# Substitutions in a minibinder against a bacterial Peptidase S24

Target, Peptidase S24: MANVDNTFKAPYFSGGVSAGFPSPAEDHIHTKLDLNELLITHPSATYYVRVVGDSMLEAGIVSGDLLIVDRSIEVKNNSIVVAYVDGEFTVKRFQKIFNKVYLKPENKQYKSIEIKKDMDFEVFGVVVHAIHHFI

Starting design, a 72-residue minibinder: MRIIEASPPMQEDAMRFMERRGFREITLEEGRDENGEIIYILRYIDPKGRPKVLRQPTGALALEEALASLFQ

Folding the sequences together gives this model.
Amino acid sequence: MANVDNTFKAPYFSGGVSAGFPSPAEDHIHTKLDLNELLITHPSATYYVRVVGDSMLEAGIVSGDLLIVDRSIEVKNNSIVVAYVDGEFTVKRFQKIFNKVYLKPENKQYKSIEIKKDMDFEVFGVVVHAIHHFI
Amino acid sequence: MRIIEASPPMQEDAMRFMERRGFREITLEEGRDENGEIIYILRYIDPKGRPKVLRQPTGALALEEALASLFQ
């Protein structure tokens, strides 16, 4: 387990616990969960972004989500990326088909964008997690 | 999907990207508007040498507005 100053650690429970009595879960309580260690492989290369819109809904990314983005990960076919395209930052699925590159929304109400040579395009990182909150 | 907020390391990479596009003297700082609400103030010299100031609720939105100006 990596040591990181100011880390938040929460108890991890793998089963039910009844109030006032020992249970098998108490006898086998796992180590505390550090969310930074769970979610972040390369801390110095990790960004956070908050997103709005519904163009990635079918990938499980909803409006208001916080995305964990890693700029050290090589972009591969089907990576979900944070990218800049002709004046706009966006989140899309990166697809390479034959010799062409597309940014595909994960919502069939939206169309893919072919990345052509005359476009201003840069990938800012690969999305590794989406954190949705319900409140 | 649009990005409406970003952590400082992404904002710094976006500012380096702006420098590669000919923007200069770029600063991004947190301030307060007349109602006391947090605002972000982006100052730069654009690629045509014109000084600019943008104000937005987040640094990410200010950076996007600046970069979008290349397409106007």
């Amino acid at each position: 387990m990596a040591n990181v100053d100011n880390t938040f650690k929460a108890p991890y429970f793998s089963g039910g616990v009844s109030a006032g009595f020992p249970s098998p879960a108490e006898d086998h309580i796992h180590t505390k969960l550090d969310l930074n260690e769970l979610l972040i492989t390369h801390p110095s290369a990790t960004y956070y972004v908050r997103v709005v819109g519904d163009s990635m809904l079918e990938a499980g990314i909803v409006s208001g989500d916080l995305l964990i983005v890693d700029r050290s990960i090589e972009v591969k076919n089907n990576s979900i990326v944070v990218a800049y395209v002709d004046g706009e930052f966006t989140v899309k699925r990166f697809q390479k088909i034959f010799n062409k590159v597309y940014l595909k929304p994960e919502n069939k109400q939206y169309k893919s964008i072919e990345i052509k040579k005359d476009m201003d395009f840069e990938v800012f990182g690969v999305v590794v997690h989406a954190i949705h909150h319900f409140i | 999907m649009r990005i409406i907020e970003a952590s400082p390391p992404m904002q710094e990479d976006a500012m380096r990207f702006m420098e590669r596009r000919g923007f200069r003297e770029i600063t991004l700082e947190e301030g307060r508007d007349e109602n006391g609400e947090i605002i972000y103030i982006l100052r730069y010299i654009d690629p045509k040498g014109r000084p600019k100031v943008l104000r937005q609720p987040t640094g990410a939105l200010a950076l996007e507005e600046a970069l979008a100006s290349l397409f106007q």

The site combined a strand edge with a largely aromatic surface. The binder's first strand and the loop after it made backbone hydrogen bonds with target Tyr48, Arg50 and Val52. Two binder helices covered target Tyr47, Tyr84, Phe89 and Phe124, with salt bridges to target Arg71, Asp120 and Glu122.

All structures and outcomes described here were predicted computationally and have not been tested by experiment.

## R2H/F71Y

The R2H/F71Y mutant was strongly disfavored relative to the starting design. Binder Arg2 had paired through its backbone with target Val52, while binder Phe71 lay against target Asp86, Gly87 and Asp120. No reliable complex emerged, and neither substitution could be blamed individually.

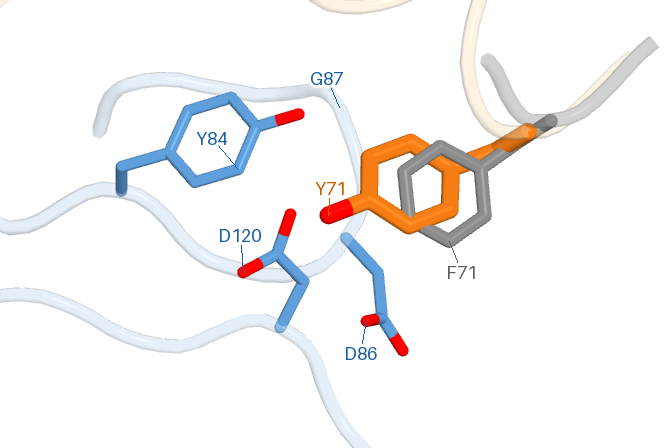
F71Y is overlaid on the earlier pose, with the old side chain gray, the new one orange, and target Tyr84, Asp86, Gly87 and Asp120 blue. Each close-up shows one of several predicted models, with close polar atoms joined by dashes; the text goes by what most predictions agree on, which may be fewer bonds.

## E5D

The calculation strongly disfavored E5D. Binder Glu5 had formed a backbone hydrogen bond and a salt bridge with target Arg50, but the mutant could not be placed with confidence. Aspartate keeps the charge on a shorter side chain, suggesting that reach mattered.

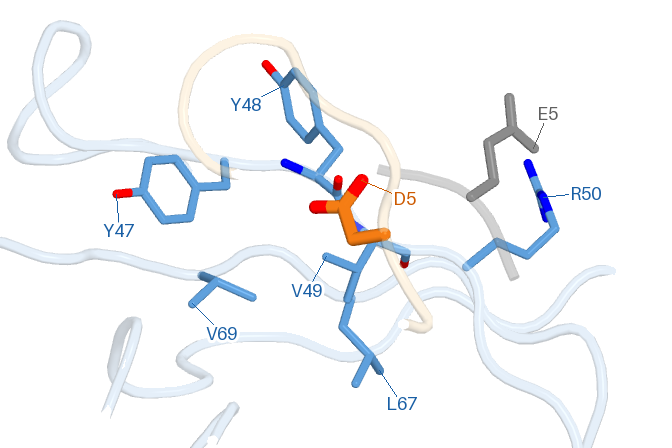
E5D is superimposed on the earlier pose near target Tyr48, Val49 and Arg50.

## I4F/L70R

Combining I4F with L70R was also heavily disfavored. Binder Ile4 had rested on target Arg50 and Val52, whereas binder Leu70 only grazed target Tyr84 and Asp120. The mutant's position was uncertain; either a bulky ring on the strand or a new charge in the second helix might have been responsible.

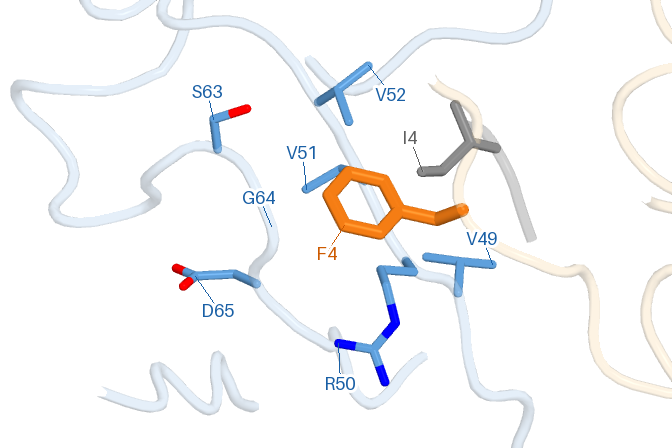
I4F is laid onto the earlier pose beside target Arg50 and Val52.

## S7V

S7V was disfavored by a wide margin. Binder Ser7 had bonded to the backbone of target Tyr48 through both its own backbone and its hydroxyl. Valine lacks that hydroxyl, which may explain why no convincing complex was found.

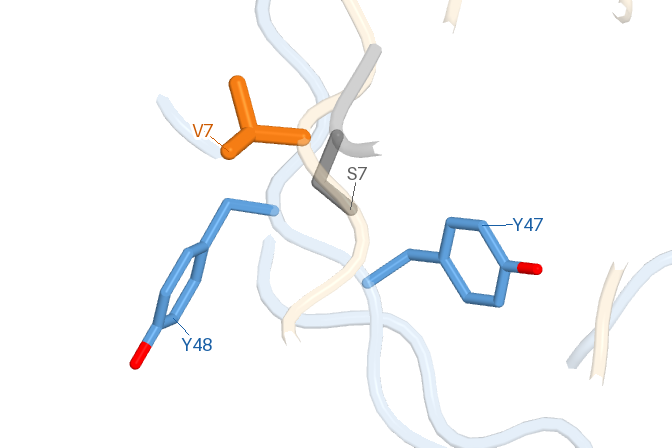
S7V is shown with target Tyr47 and Tyr48.

## F71H

The calculation favored F71H, which became the current lead. At the end of the binder's second helix, histidine kept phenylalanine's packing against target Asp86, Gly87 and Asp120 and added hydrogen bonds to target Tyr84 and Asp120. A ring with polar nitrogens probably suited this acidic rim better than a hydrocarbon ring.

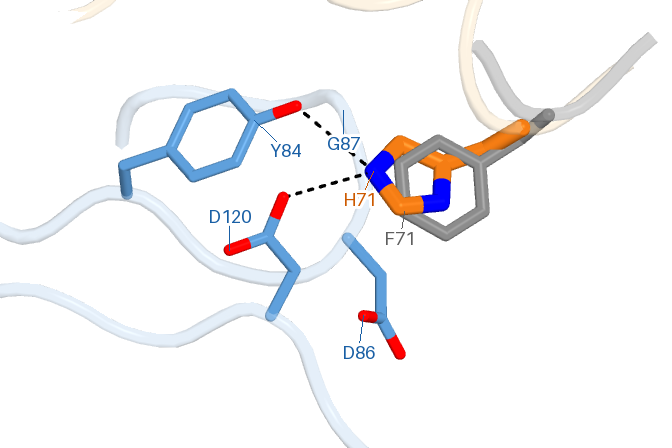
F71H appears among target Tyr84, Asp86, Gly87 and Asp120.

## E64L

Made on the F71H lead, E64L was strongly disfavored. Glu64, in the binder's second helix, had contacted target Glu88 and Phe89 and hydrogen-bonded to the latter's backbone. The mutant had no dependable placement, perhaps because a branched, nonpolar side chain fitted poorly against this polar strand edge.

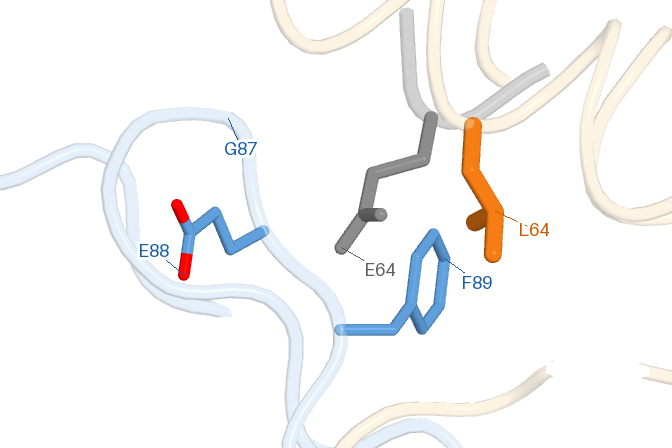
E64L is shown beside target Gly87, Glu88 and Phe89.

## M10L

The M10L mutant was disfavored. In the binder's first helix, Met10 had touched target Tyr47 and Phe89; leucine kept the former but exchanged the latter for target Phe124. Flexible, unbranched methionine may have fitted better among these rings.

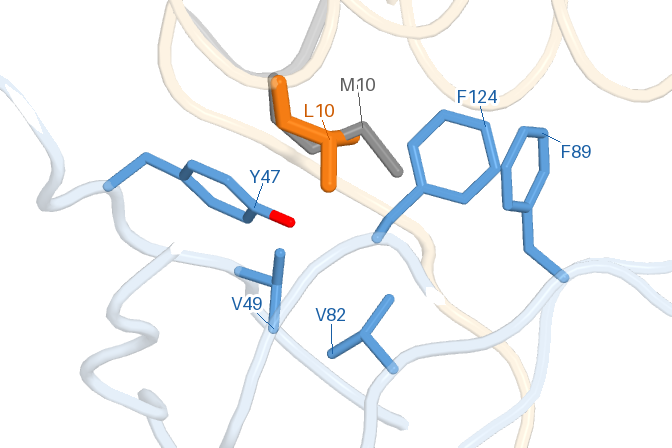
M10L appears with target Tyr47, Phe89 and Phe124.

## M1I/L67I

The calculation heavily disfavored M1I/L67I. Binder Met1 had nestled among target residues including Val51, Met56 and Ile61, and binder Leu67 had covered target Tyr84 and Phe89. Branching next to the backbone could have disturbed either fit, but the mutant's pose was too uncertain to tell.

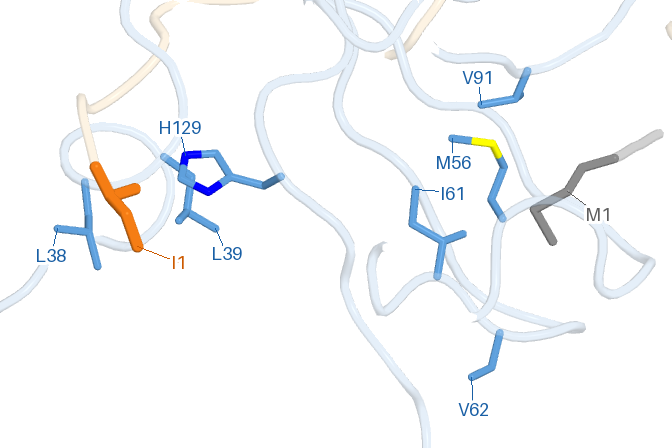
M1I is overlaid on the earlier pose, with target Met56, Ile61 and Val91 drawn.

## M1Q/R2F

M1Q/R2F was strongly disfavored as well, and yielded no trustworthy complex. Glutamine may have been too polar for the hydrophobic surroundings of binder Met1. Its effect could not be separated from that of replacing binder Arg2, the backbone partner of target Val52.

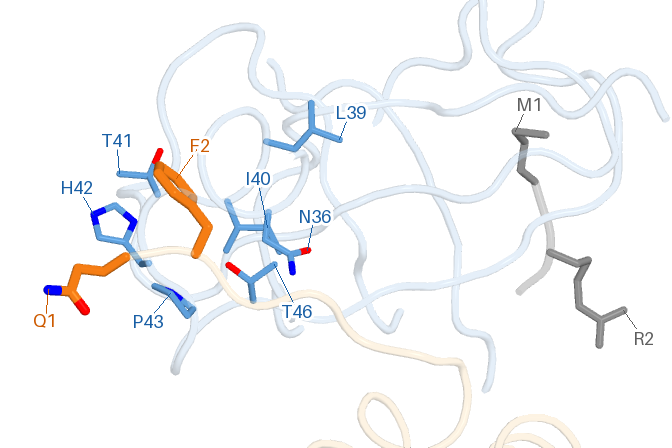
M1Q/R2F is superimposed on the earlier pose, with target Leu39, Ile40, His42 and Pro43 drawn.

## M1R/F17T

Pairing M1R with F17T was sharply disfavored. The mutant put a charge at the binder's hydrophobic first position and removed the ring that had met target Tyr84, Glu122 and Phe124. Either change might account for the lack of a well-defined pose.

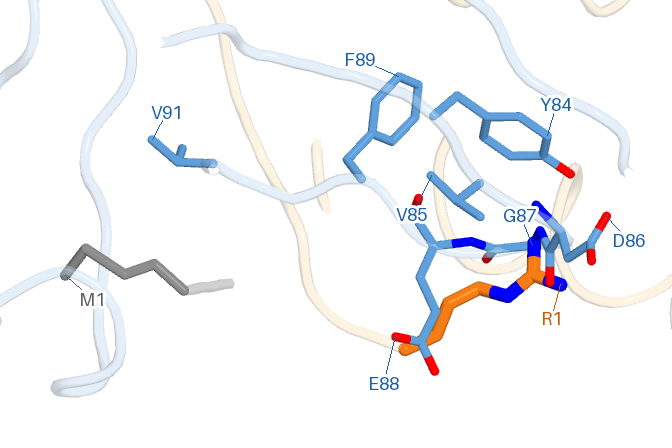
M1R is laid onto the earlier pose, with target Tyr84, Phe89 and Val91 drawn.

## E64Q

E64Q was neither favored nor disfavored, so the current lead kept Glu64. Glutamine still touched target Phe89 but lost the hydrogen bond to its backbone and the contact with target Glu88; binder Ile3, Pro9 and Ala68 also lost some packing. Both the charge and that bond thus seemed dispensable, pointing to shape or polarity as leucine's problem.

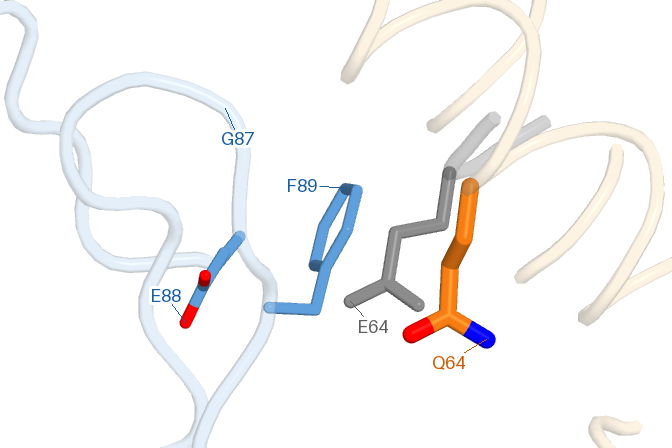
E64Q is shown with target Gly87, Glu88 and Phe89.

## R21Y

The calculation strongly disfavored R21Y. The salt bridge from binder Arg21, in the first helix, to target Asp120 gave way to a hydrogen bond and packing. Binder Ala14 gained contacts while Met1 and His71 lost some. A neutral hydroxyl was apparently a poor replacement for a positive charge.

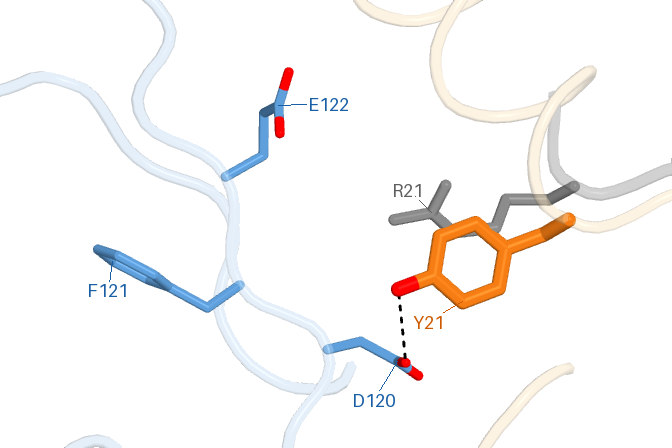
R21Y appears beside target Asp120, Phe121 and Glu122.

## P9N/A14I

P9N/A14I was favored and joined F71H in the current lead. Binder Asn9 preserved proline's contact with target Tyr47 and added a hydrogen bond to the backbone of target Thr46. Binder Ile14 packed against target Phe89 and Phe124, which alanine had scarcely reached.

Nearby, binder Met10 gained target Val49, and binder Asp13 shifted from target Arg71 and Phe124 to hydrogen-bond with target Tyr47. Binder Arg16 no longer lay near the like-charged target Arg71. Fuller packing and new polar bonds plausibly both helped, but neither substitution was tested alone.

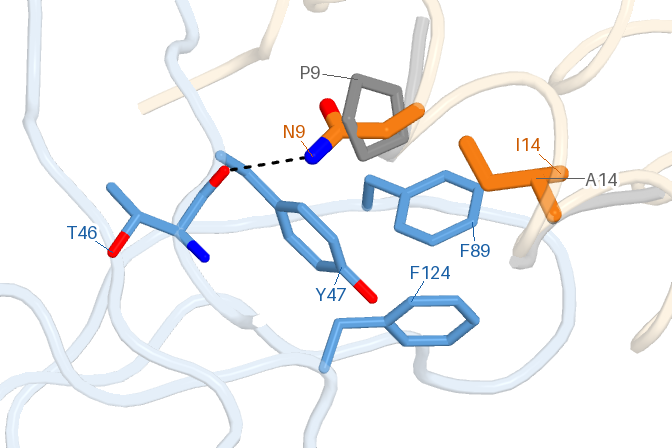
P9N/A14I is shown with target Thr46, Tyr47, Phe89 and Phe124.

## I4K/I39Y

I4K/I39Y came out about level with the new lead and was not retained. Binder Lys4 kept the backbone bond to target Arg50 and the packing on target Val52, though it no longer packed against the arginine. Binder Met1 lost some packing, and binder position 39 made no persistent target contact before or after.

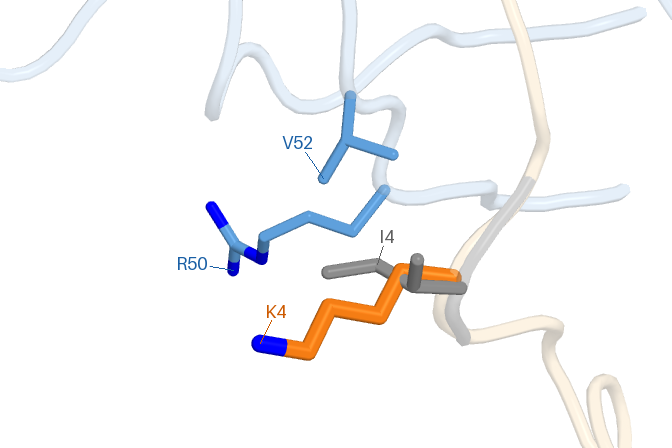
I4K appears beside target Arg50 and Val52.

## I4L/F17L

The calculation was indifferent to I4L/F17L, leaving the lead unchanged. Binder Leu4 made the same contacts as lysine had. Binder Leu17 lost target Glu122 but still covered target Tyr84 and Phe124, suggesting that an aliphatic side chain could stand in for the ring.

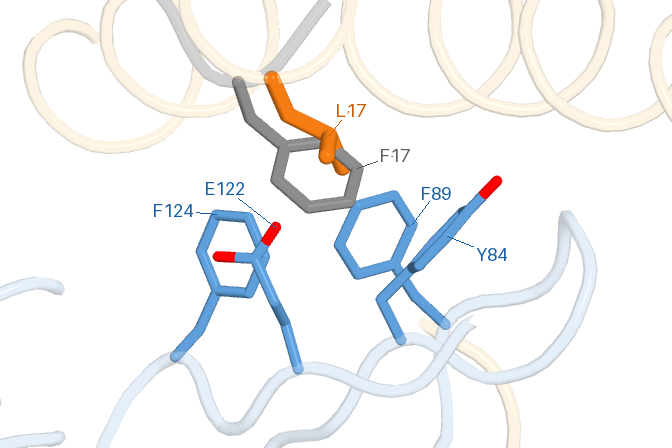
F17L is shown among target Tyr84, Phe89, Glu122 and Phe124.

## F17L/R20Q

F17L/R20Q was likewise neutral and was not kept. Binder Leu17 behaved as before, while Gln20 made no lasting target contact. Removing binder Arg20 eliminated both a salt bridge to target Glu122 and a likely repulsion from target Arg71, effects that may have canceled.

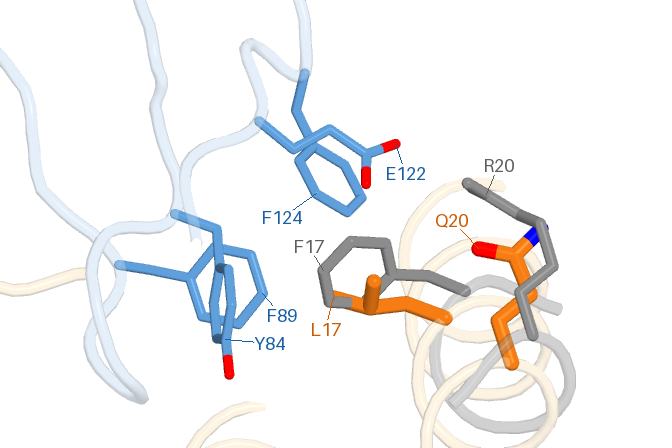
F17L/R20Q appears with target Tyr84, Glu122 and Phe124.

## D13S/F17Y

The D13S/F17Y mutant was strongly disfavored. Binder Ser13 kept the hydrogen bond to target Tyr47 but shifted its packing to target Phe124, and binder Tyr17 retained phenylalanine's partners. Binder Met10 lost target Phe89, while binder Leu67 and His71 gained hydrogen bonds. These contacts did not explain so large a decline.

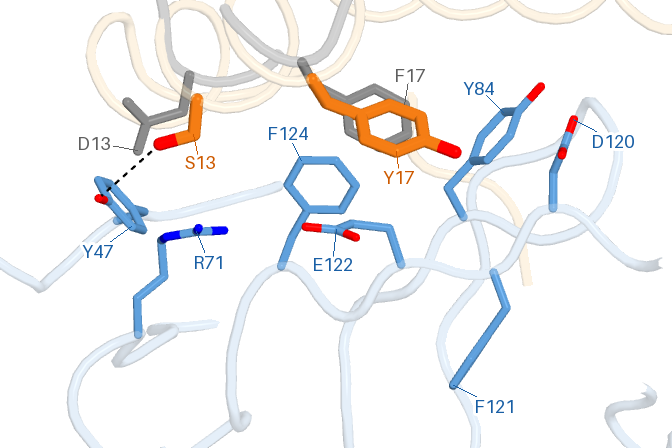
D13S/F17Y is shown near target Tyr47, Tyr84, Glu122 and Phe124.

## I14V/L70I

I14V/L70I made little difference to the calculation and was not adopted. Binder Val14 still reached target Phe89 and Phe124, so a smaller branched side chain seemed sufficient, although binder Ile3 lost its contact with target Phe89. Binder position 70 had no steady target partner in either form.

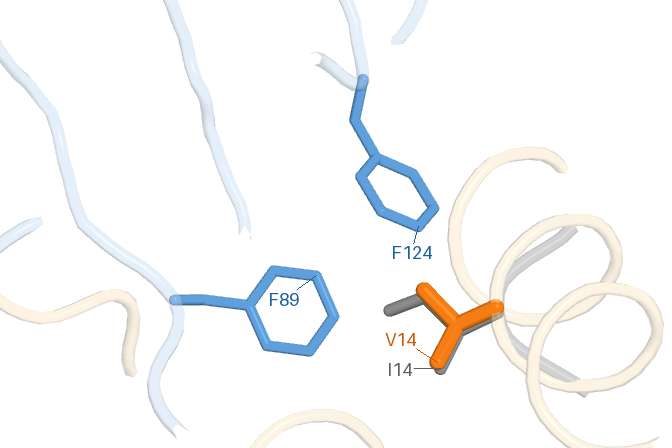
I14V appears beside target Phe89 and Phe124.

## The final design: P9N/A14I/F71H

The best design carried P9N/A14I/F71H. It was strongly favored over the start, and its interface was predicted with confidence.

Final sequence: MRIIEASPNMQEDIMRFMERRGFREITLEEGRDENGEIIYILRYIDPKGRPKVLRQPTGALALEEALASLHQ

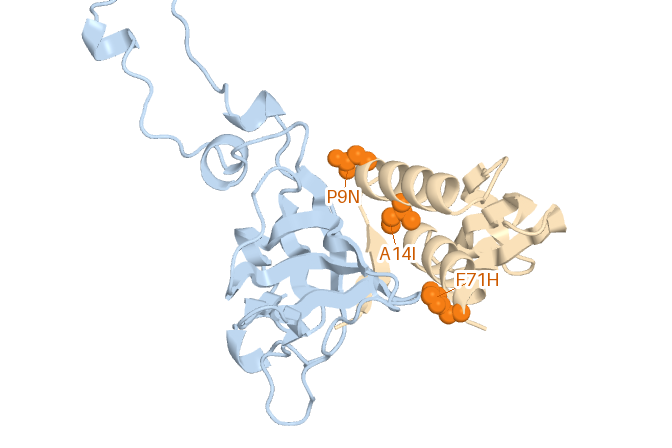
The final complex shows the target in pale blue and the binder in pale orange, with the P9N, A14I and F71H side chains as orange spheres.

## What this target wants from a binder

Along the strand edge, the predictions favored backbone pairing supported by binder Met1 and Ile3 on hydrophobic surface, Glu5 reaching target Arg50, and the Ser7 hydroxyl meeting the backbone of target Tyr48. Binder position 4 accepted isoleucine, leucine or lysine.

Over the aromatic surface, they favored hydrophobic binder residues: Met10, isoleucine or valine at 14, phenylalanine or leucine at 17, and Leu67. Around it they preferred polar ones: Asn9 (tested only with Ile14), glutamate or glutamine at 64, Arg21 opposite target Asp120, and His71 bonding to target Tyr84.

The calculation argued against shortening binder Glu5, putting valine at 7 or leucine at 10 or 64, and exchanging Arg21 for tyrosine. R2H/F71Y, I4F/L70R, D13S/F17Y and every pair that replaced Met1 were also strongly disfavored, although the responsible substitution in each remained unresolved.